# Fitting a nanobody to a DUF2750 protein

A tryptophan sits on a helix of the DUF2750 domain-containing protein from Planctobacterium marinum, its broad indole ring offering both a nonpolar surface and a hydrogen-bond donor. Nearby lie hydrophobic strand residues and loops carrying acidic side chains. The binder for this site is a nanobody, numbered sequentially rather than by an antibody scheme. Every structure and outcome here is predicted by a model, and nothing is measured.

Target sequence: MDKNIQDLLNQPAEQRYNYLINQVKQHQQIWILADDVGAVMFNSEQEDCIGIWPDEAMAQLWCTDDWDHCKPMPITIDKWLKDWIPGLEEDEVSILVMPDSNDEGVVVEPWELAERLK

Starting nanobody: QVQLQESGGGLVQAGGSLRLSCTVSGRIDDDSALGWFRQAAGKGREFVAAMAVDSGSTYHTDSVKGRFTISKDSAKNTMYLQMNSLKPEDTAVYYCAHLDDEYYGFRFESGINWGQGTQVTVSS

This is the structural model for those sequences.
């Protein structure tokens, strides 16, 4: 698995996005990072984002260095679609999908992600 | 459905202290959070402080850190904001807030249940 994770993170961002969609549909949950105030925000090029991951192990990789105070948190797909997607849209927060070691990944609007998840 | 009622606002001179109360009624789940926001005239609401219901962990925005303290008395179902070393810049309507999902949190305002607000005025 650790070698498979490295291979996955070397894939282009769009392929990681497709992988995430398939994993989220299969496991019926999405992982985010949280701290004492709530979901951790990534601000890149003046765009407010939250990060999402397909499983705990992937999210845990980001809980180092500057992020060592964070922890992975699972959100069911039902709660994500019912509560999180509408909230993120209202708050104008984008979603950063499975960022790589350079903090790069597909950035999508909440409604775009919701359409892919159904 | 959670209902929130603030009290304790008023007029106070700069350097003074004031304690706000928020009486909470209705069901409060362990994974929820309580907080305080404020809104100065002609401006948007800004986050002041928050507390996780289950753990009791607290967070205060930098501009009030060390001067304001959020706390809770579970026996009275009441949350407090102790405000010390008040400045004219603290003048605002203060709102008690409740959020059903502490992990979504107070960084964003959607999903927050609001009280009616209580006016705090700090004169120089």
């Amino acid at each position: 698995m650790d070698k498979n994770i490295q291979d996955l993170l070397n894939q282009p961002a769009e392929q990681r996005y497709n992988y995430l969609i398939n994993q989220v549909k299969q496991h019926q949950q999405i992982w985010i990072l949280a701290d004492d105030v709530g979901a951790v925000m990534f601000n890149s090029e003046q765009e407010d984002c939250i990060g999402i991951w397909p499983d705990e192990a992937m999210a845990q990789l980001w809980c180092t260095d500057d992020w060592d105070h964070c922890k992975p948190m699972p959100i069911t797909i039902d709660k994500w679609l019912k509560d999180w997607i509408p909230g993120l849209e209202e708050d104008e927060v984008s979603i950063l999908v499975m960022p790589d070691s350079n903090d790069e990944g597909v950035v999508v609007e909440p409604w775009e992600l919701a359409e892919r998840l159904k | 459905q959670v209902q929130l009622q603030e009290s304790g606002g008023g007029l106070v001179q700069a350097g003074g202290s004031l304690r706000l109360s928020c009486t909470v009624s209705g069901r409060i789940d362990d994974d929820s959070a309580l907080g305080w926001f404020r809104q100065a005239a002609g401006k948007g609401r800004e986050f002041v402080a928050a507390m996780a219901v289950d753990s009791g962990s607290t967070y205060h925005t930098d501009s009030v850190k060390g001067r304001f303290t959020i706390s809770k008395d579970s026996a009275k179902n009441t949350m407090y904001l102790q405000m010390n070393s008040l400045k004219p810049e603290d003048t605002a309507v203060y709102y008690c807030a409740h959020l059903d999902d502490e992990y979504y949190g107070f960084r964003f305002e959607s999903g927050i249940n609001w009280g009616q607000g209580t006016q705090v005025t700090v004169s120089s």

The nanobody starts out meeting that tryptophan, the target's Trp84, with its CDR3 loop. Each variant is compared with the incumbent, the best design so far. Mutations always belong to the binder.

## D30S and Y103H

True or false: with D30S and Y103H, the nanobody binds less well than the starting design? False; it is predicted to bind better, and this variant becomes the incumbent.

In CDR3, His103 keeps the tyrosine's backbone hydrogen bond to the target's Ala39 and its contact with Met73, and also rests against Trp84. The smaller ring may fit more easily there. Position 30, in CDR1, makes no lasting contact either way, though removing an acid could suit this acidic target. Neither mutation can take sole credit.

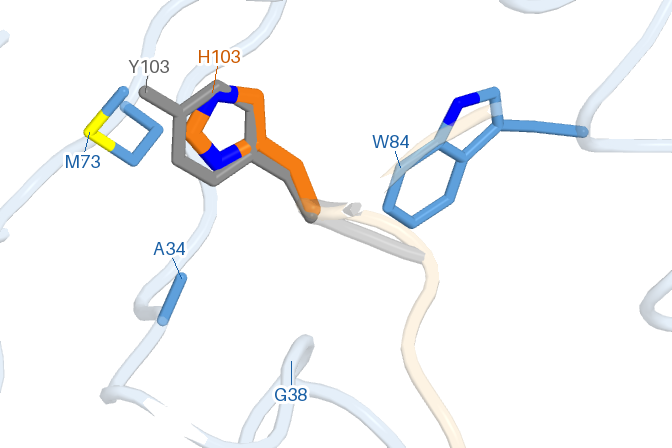
Y103H is shown with the old side chain in gray, the new one in orange, and the target's Ala34, Gly38, Met73 and Trp84 in blue. Throughout, dashed lines are the polar contacts of just the one model drawn; the text counts only contacts that most of the models share.

## Y59G, E102D and S110F

Are Y59G, E102D and S110F likely to strengthen binding? No, they probably weaken it.

The model cannot place this variant reliably, so only the old contacts offer clues. The binder's Tyr59, in CDR2, leans on the target's Val37, while Glu102 only grazes the same loop. The binder's Ser110 hydrogen-bonds to Asp91 and the Gly87 backbone. Glycine removes a packing surface, and phenylalanine puts bulk where a small hydroxyl sat; either could hurt.

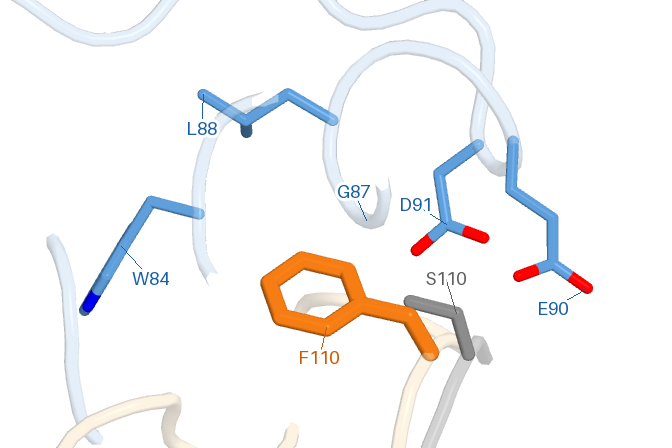
S110F is shown near the target's Gly87, Glu90 and Asp91.

## T58Y, R107I and F108H

Do T58Y, R107I and F108H bring about stronger binding than the incumbent's? No, predicted binding weakens greatly, and no dependable pose emerges.

The binder's Thr58 only brushes the target's Asp36. Its Arg107, however, forms a salt bridge with Asp35 and hydrogen-bonds to the backbone of Gly38 and Ala39, which an isoleucine side chain cannot do. Its Phe108 lies against the target's Met41, Ile50 and Val93, a greasy patch that probably suits polar histidine less.

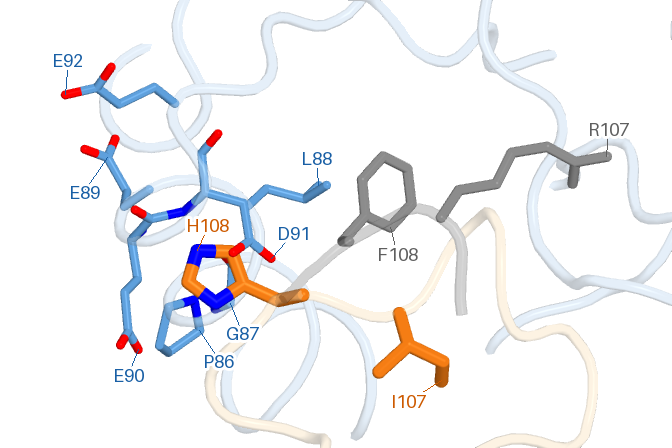
F108H and R107I are overlaid on the earlier pose, with the target's Leu88, Glu90 and Asp91.

## F106L and S110V

If F106L and S110V went into the binder, would the complex be more or less stable? Much less stable, the model predicts, and it settles on no arrangement.

The binder's Phe106 bonds to the target's Val37 through its backbone, which leucine could also do, though the ring may help shape CDR3. Valine at 110 is small but offers Asp91 no hydroxyl, a plausible cost.

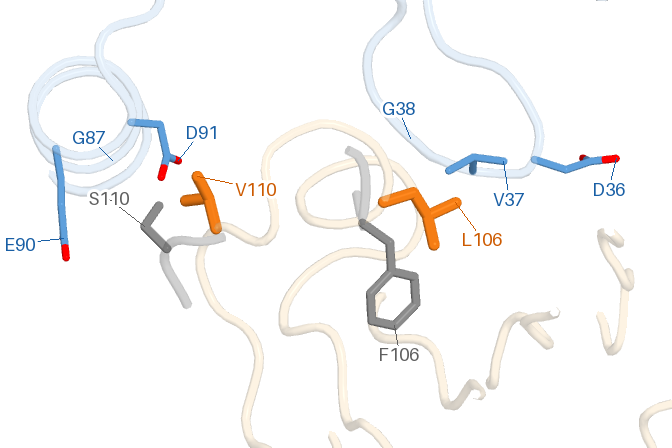
S110V and F106L are overlaid on the earlier pose, with the target's Val37, Gly87 and Asp91.

## Y104I and R107Y

With Y104I and R107Y, is binding tightened or loosened? Greatly loosened, by the look of the prediction, which leaves the pose unresolved.

The binder's Tyr104 lies along the target's Trp84, Gly87 and Leu88, hydrogen-bonding to Asp91 and the helix backbone. Isoleucine has neither its reach nor its polar tip. Tyrosine at 107 also forfeits the charge that pairs with the target's Asp35.

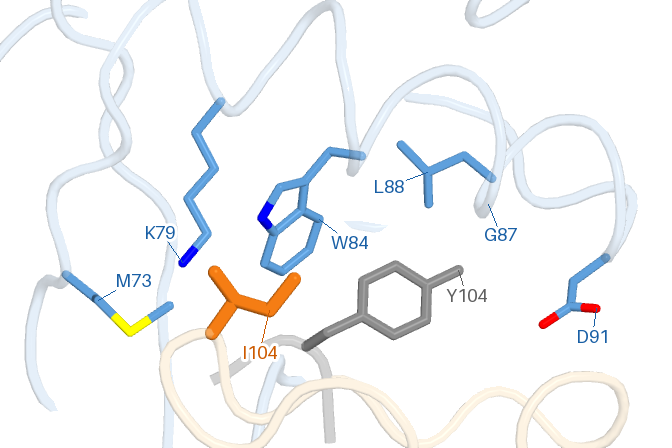
Y104I is shown near the target's Trp84, Gly87, Leu88 and Asp91.

## H103Y and Y104M

True or false: with H103Y and Y104M, the nanobody no longer binds as well as the incumbent? True; predicted binding is far weaker, with no trustworthy pose.

H103Y restores a residue the starting interface accommodates, so suspicion falls mainly on position 104. Methionine is long and flexible, but its side chain cannot donate the hydrogen bonds that tyrosine gives the target's helix.

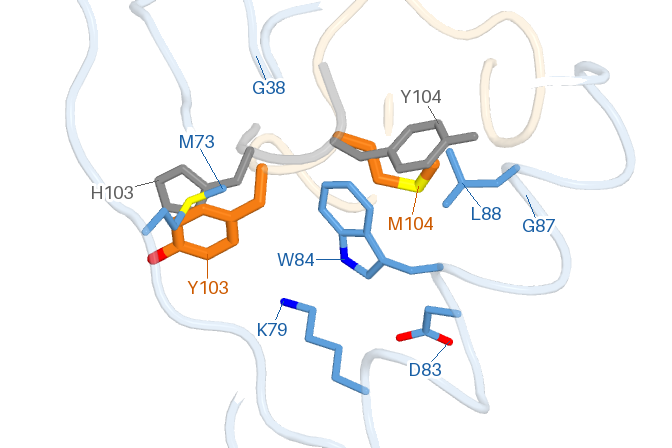
Y104M and H103Y are shown near the target's Met73, Trp84 and Gly87.

## T58K, Y104V and F106M

Are T58K, Y104V and F106M likely to strengthen binding? No, they are predicted to weaken it sharply, and the docking becomes uncertain.

Lysine at 58 might complement the target's Asp36, but no such pairing is established. Valine at 104 is short and nonpolar, a poor means of reaching the target's Asp91. Replacing the binder's Phe106 may add to the damage.

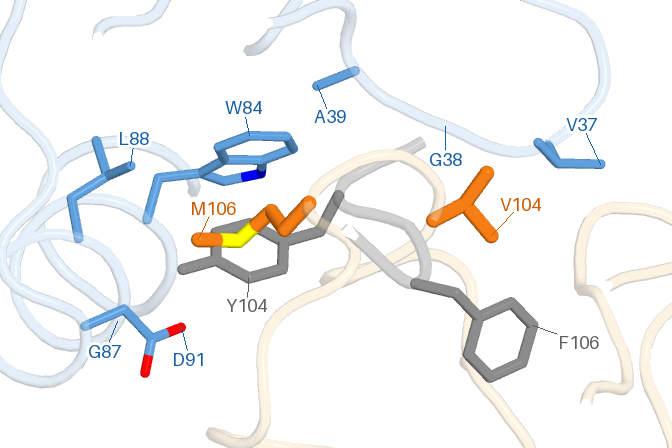
Y104V and F106M are shown near the target's Val37, Trp84 and Asp91.

## Y104V, R107Y and F108H

Do Y104V, R107Y and F108H bring about stronger binding? No, computed binding falls steeply, without a credible pose.

This variant alters the binder's links to the target's helix, its Asp35 loop and its Met41 patch all at once. Each loss is chemically plausible, but their shares cannot be separated.

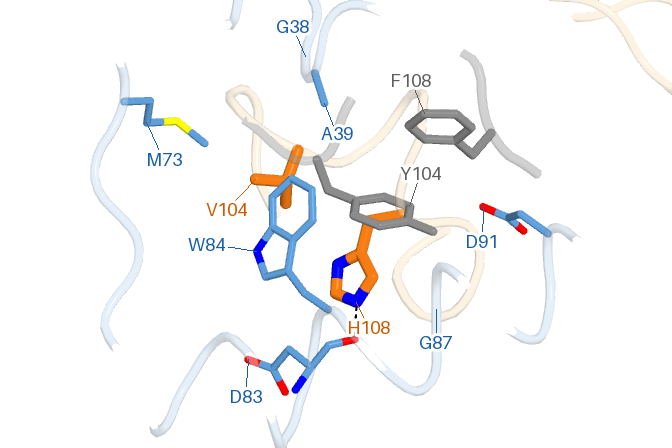
Y104V and F108H are shown near the target's Ala39, Trp84 and Asp91.

## D101E and R107H

Would D101E and R107H make the complex more or less stable? Less stable, according to the model, which finds no convincing placement.

The binder's Asp101 forms a salt bridge with the target's Lys79 and a hydrogen bond with Trp84. Glutamate keeps the charge, but its extra length may spoil that geometry. Histidine, shorter than arginine and mostly neutral, is probably a poor partner for the target's Asp35.

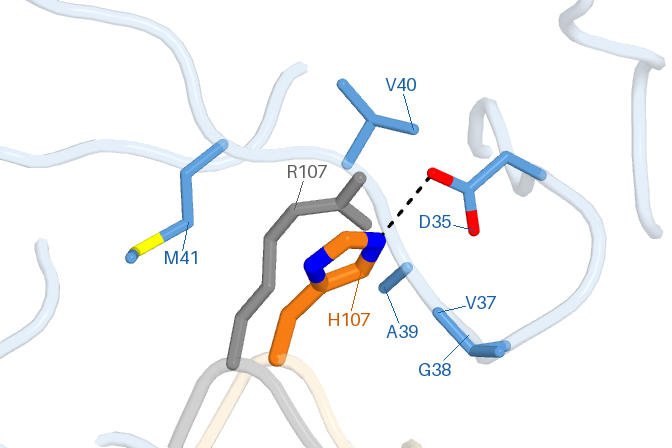
R107H is shown near the target's Asp35, Val37, Gly38 and Ala39.

## Y104F and R107S

With Y104F and R107S, is binding tightened or loosened? Much loosened, the prediction suggests, and the pose is in doubt.

Phenylalanine keeps the ring at 104 and removes only the hydroxyl. That would test the hydroxyl neatly, except that serine at 107 simultaneously gives up arginine's charge and reach toward the target's Asp35.

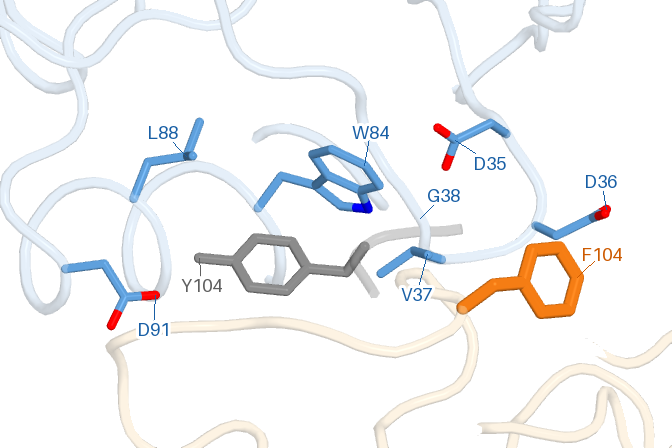
Y104F is overlaid on the earlier pose, with the target's Trp84, Leu88 and Asp91.

## R107E and S110D

True or false: with R107E and S110D, the nanobody binds less well than the incumbent? True; it is predicted to bind far less well, with no settled pose.

Both mutations put acids where the incumbent faces acids: position 107 at the target's Asp35, and position 110 at its Glu90 and Asp91. Repulsion is the natural inference.

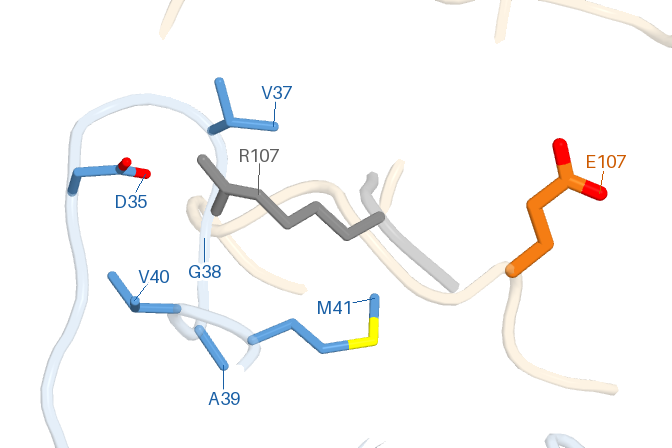
R107E is overlaid on the earlier pose, with the target's Asp35, Gly38 and Ala39.

## H103L and Y104R

Are H103L and Y104R likely to strengthen binding? Yes, the model expects so, and this variant becomes the incumbent.

Leu103 keeps histidine's contacts and adds the target's Ile32 and Ile75, suggesting that an aliphatic side chain suits this hydrophobic spot. Arg104 holds on to the target's Ala39 backbone and Trp84 but loses tyrosine's other helix contacts here; its charge may still suit the acidic surroundings. Elsewhere, the binder's Phe108 trades contact with Asp91 for Ala39 and Leu88, and Phe106 loses its bond to Val37. The gain belongs to the pair.

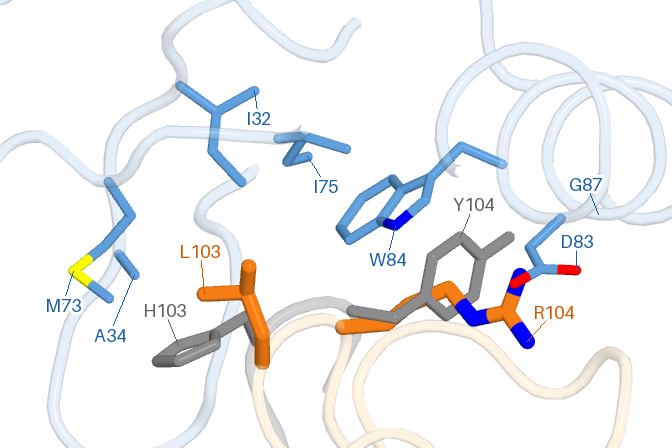
H103L and Y104R are shown near the target's Ile32, Met73, Ile75 and Trp84.

## L103I, R104F and E109S

Do L103I, R104F and E109S bring about stronger binding? No, modelled binding weakens severely, and the nanobody has no reliable position.

L103I shifts a branch in a side chain touching the target's Met73 and Trp84. E109S removes an acid that just skims the target's Asp91. R104F strips both charge and hydrogen-bond donors from a side chain on Trp84. This variant alone cannot say which matters.

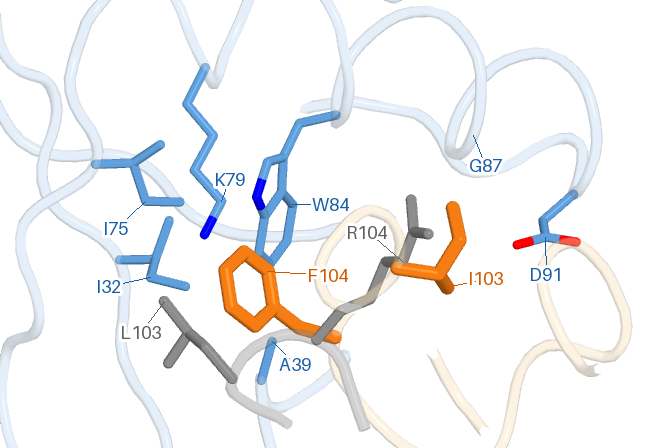
L103I and R104F are overlaid on the earlier pose, with the target's Ile32, Ile75, Trp84 and Asp91.

## L99V, L103I and E109S

If L99V, L103I and E109S went in, would the complex be more or less stable? More stable, by prediction, and this variant becomes the incumbent.

Ser109 hydrogen-bonds to the target's Asp91, which glutamate probably repelled. Ile103 keeps the contacts with Ala39, Met73 and Trp84 but not Ile32 or Ile75, and position 99 stays clear of the target. The binder's framework Phe47 now touches Val37, and Phe106 regains its backbone bond there. Because the previous variant shares L103I and E109S, R104F is the likely cause of that drop, although L99V also differs.

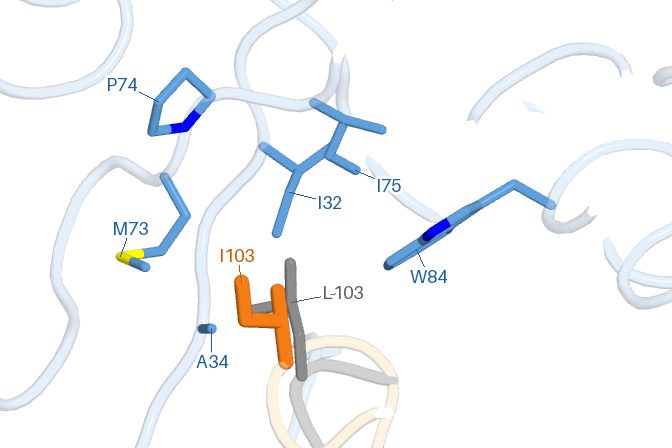
L103I is shown near the target's Ile32, Met73, Ile75 and Trp84.

## F106Y and S109G

With F106Y and S109G, is binding tightened or loosened? Greatly loosened, in the model's estimate.

Tyr106 keeps the backbone bond to the target's Val37, Gly109 still reaches Asp91 through its backbone, and the binder's Ser110 gains contact with Gly87. These contacts do not explain so large a drop. Glycine may make CDR3 too flexible, or the added hydroxyl may fit poorly.

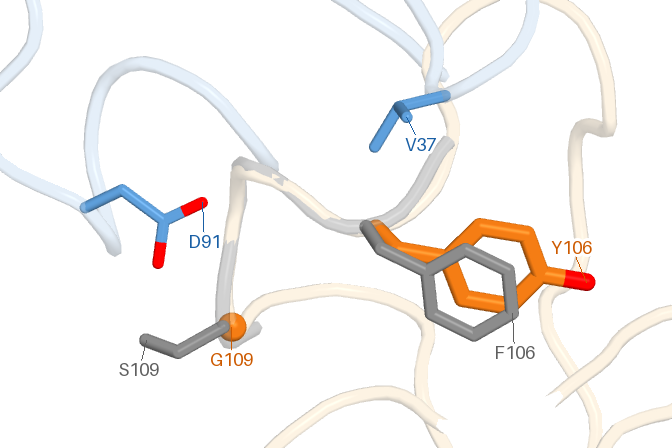
F106Y and S109G are shown with the target's Val37 and Asp91.

## Y59F, I103Q and F108L

True or false: with Y59F, I103Q and F108L, the nanobody binds less well than the incumbent? True; predicted binding is weaker.

Phe59 preserves tyrosine's contacts with the target's Asp36 and Val37. Gln103 loses touch with Trp84, and the binder's Asp101 loses its hydrogen bond to it. Leu108 keeps Met41 and Leu88 and picks up Trp84, but no longer reaches Ala39, Ile50 or Val93. Thinner hydrophobic packing is a reasonable explanation.

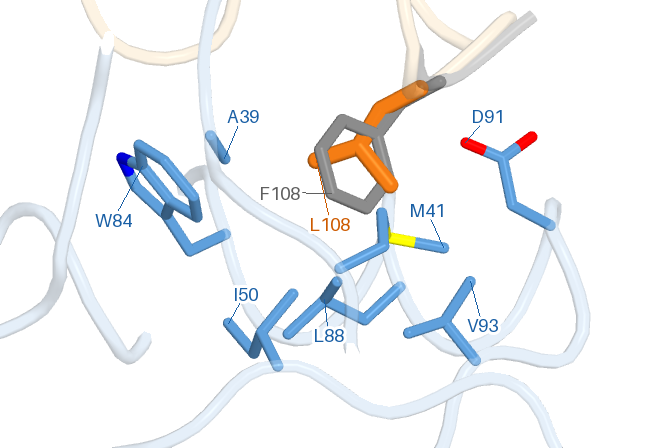
F108L is shown near the target's Met41, Ile50, Trp84, Leu88 and Val93.

## What the target wants

The best design carries D30S, L99V, Y103I, Y104R and E109S relative to the start. It is predicted to bind far better, with moderate confidence in the modelled interface.

Final nanobody: QVQLQESGGGLVQAGGSLRLSCTVSGRIDSDSALGWFRQAAGKGREFVAAMAVDSGSTYHTDSVKGRFTISKDSAKNTMYLQMNSLKPEDTAVYYCAHVDDEIRGFRFSSGINWGQGTQVTVSS

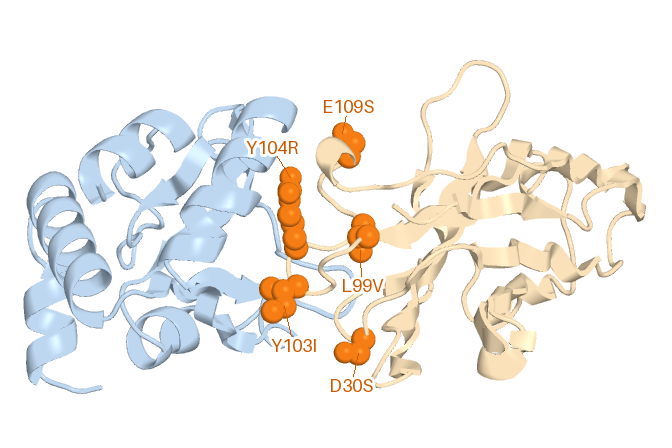
The final complex shows the target in pale blue and the binder in pale orange, with the changed side chains as orange spheres.

The predictions favor an interface carried by CDR3, with hydrophobic side chains on the target's nonpolar patches: isoleucine or leucine at binder position 103 against Met73 and Trp84, and phenylalanine at 108 against Met41, Ile50 and Val93. The binder's Phe47, Tyr59 and Phe106 support these by meeting the target's Val37.

Around that core, the predictions favor matched charges and hydrogen bonds. The binder's Asp101 pairs with Lys79 and Trp84, and its Arg107 with Asp35 and the neighboring backbone. Position 104 appears to need a long side chain with a donor tip; in the final model, Arg104 lies on Trp84, bonds to the Gly87 backbone and forms a salt bridge with Asp91. Serines at 109 and 110 also hydrogen-bond to that aspartate.

The predictions argue against nonpolar residues at 104 or 110, acids facing the target's Asp35 or Asp91, and replacing the binder's Phe106, Arg107 or Phe108. Since every variant combines mutations, these preferences remain inferences.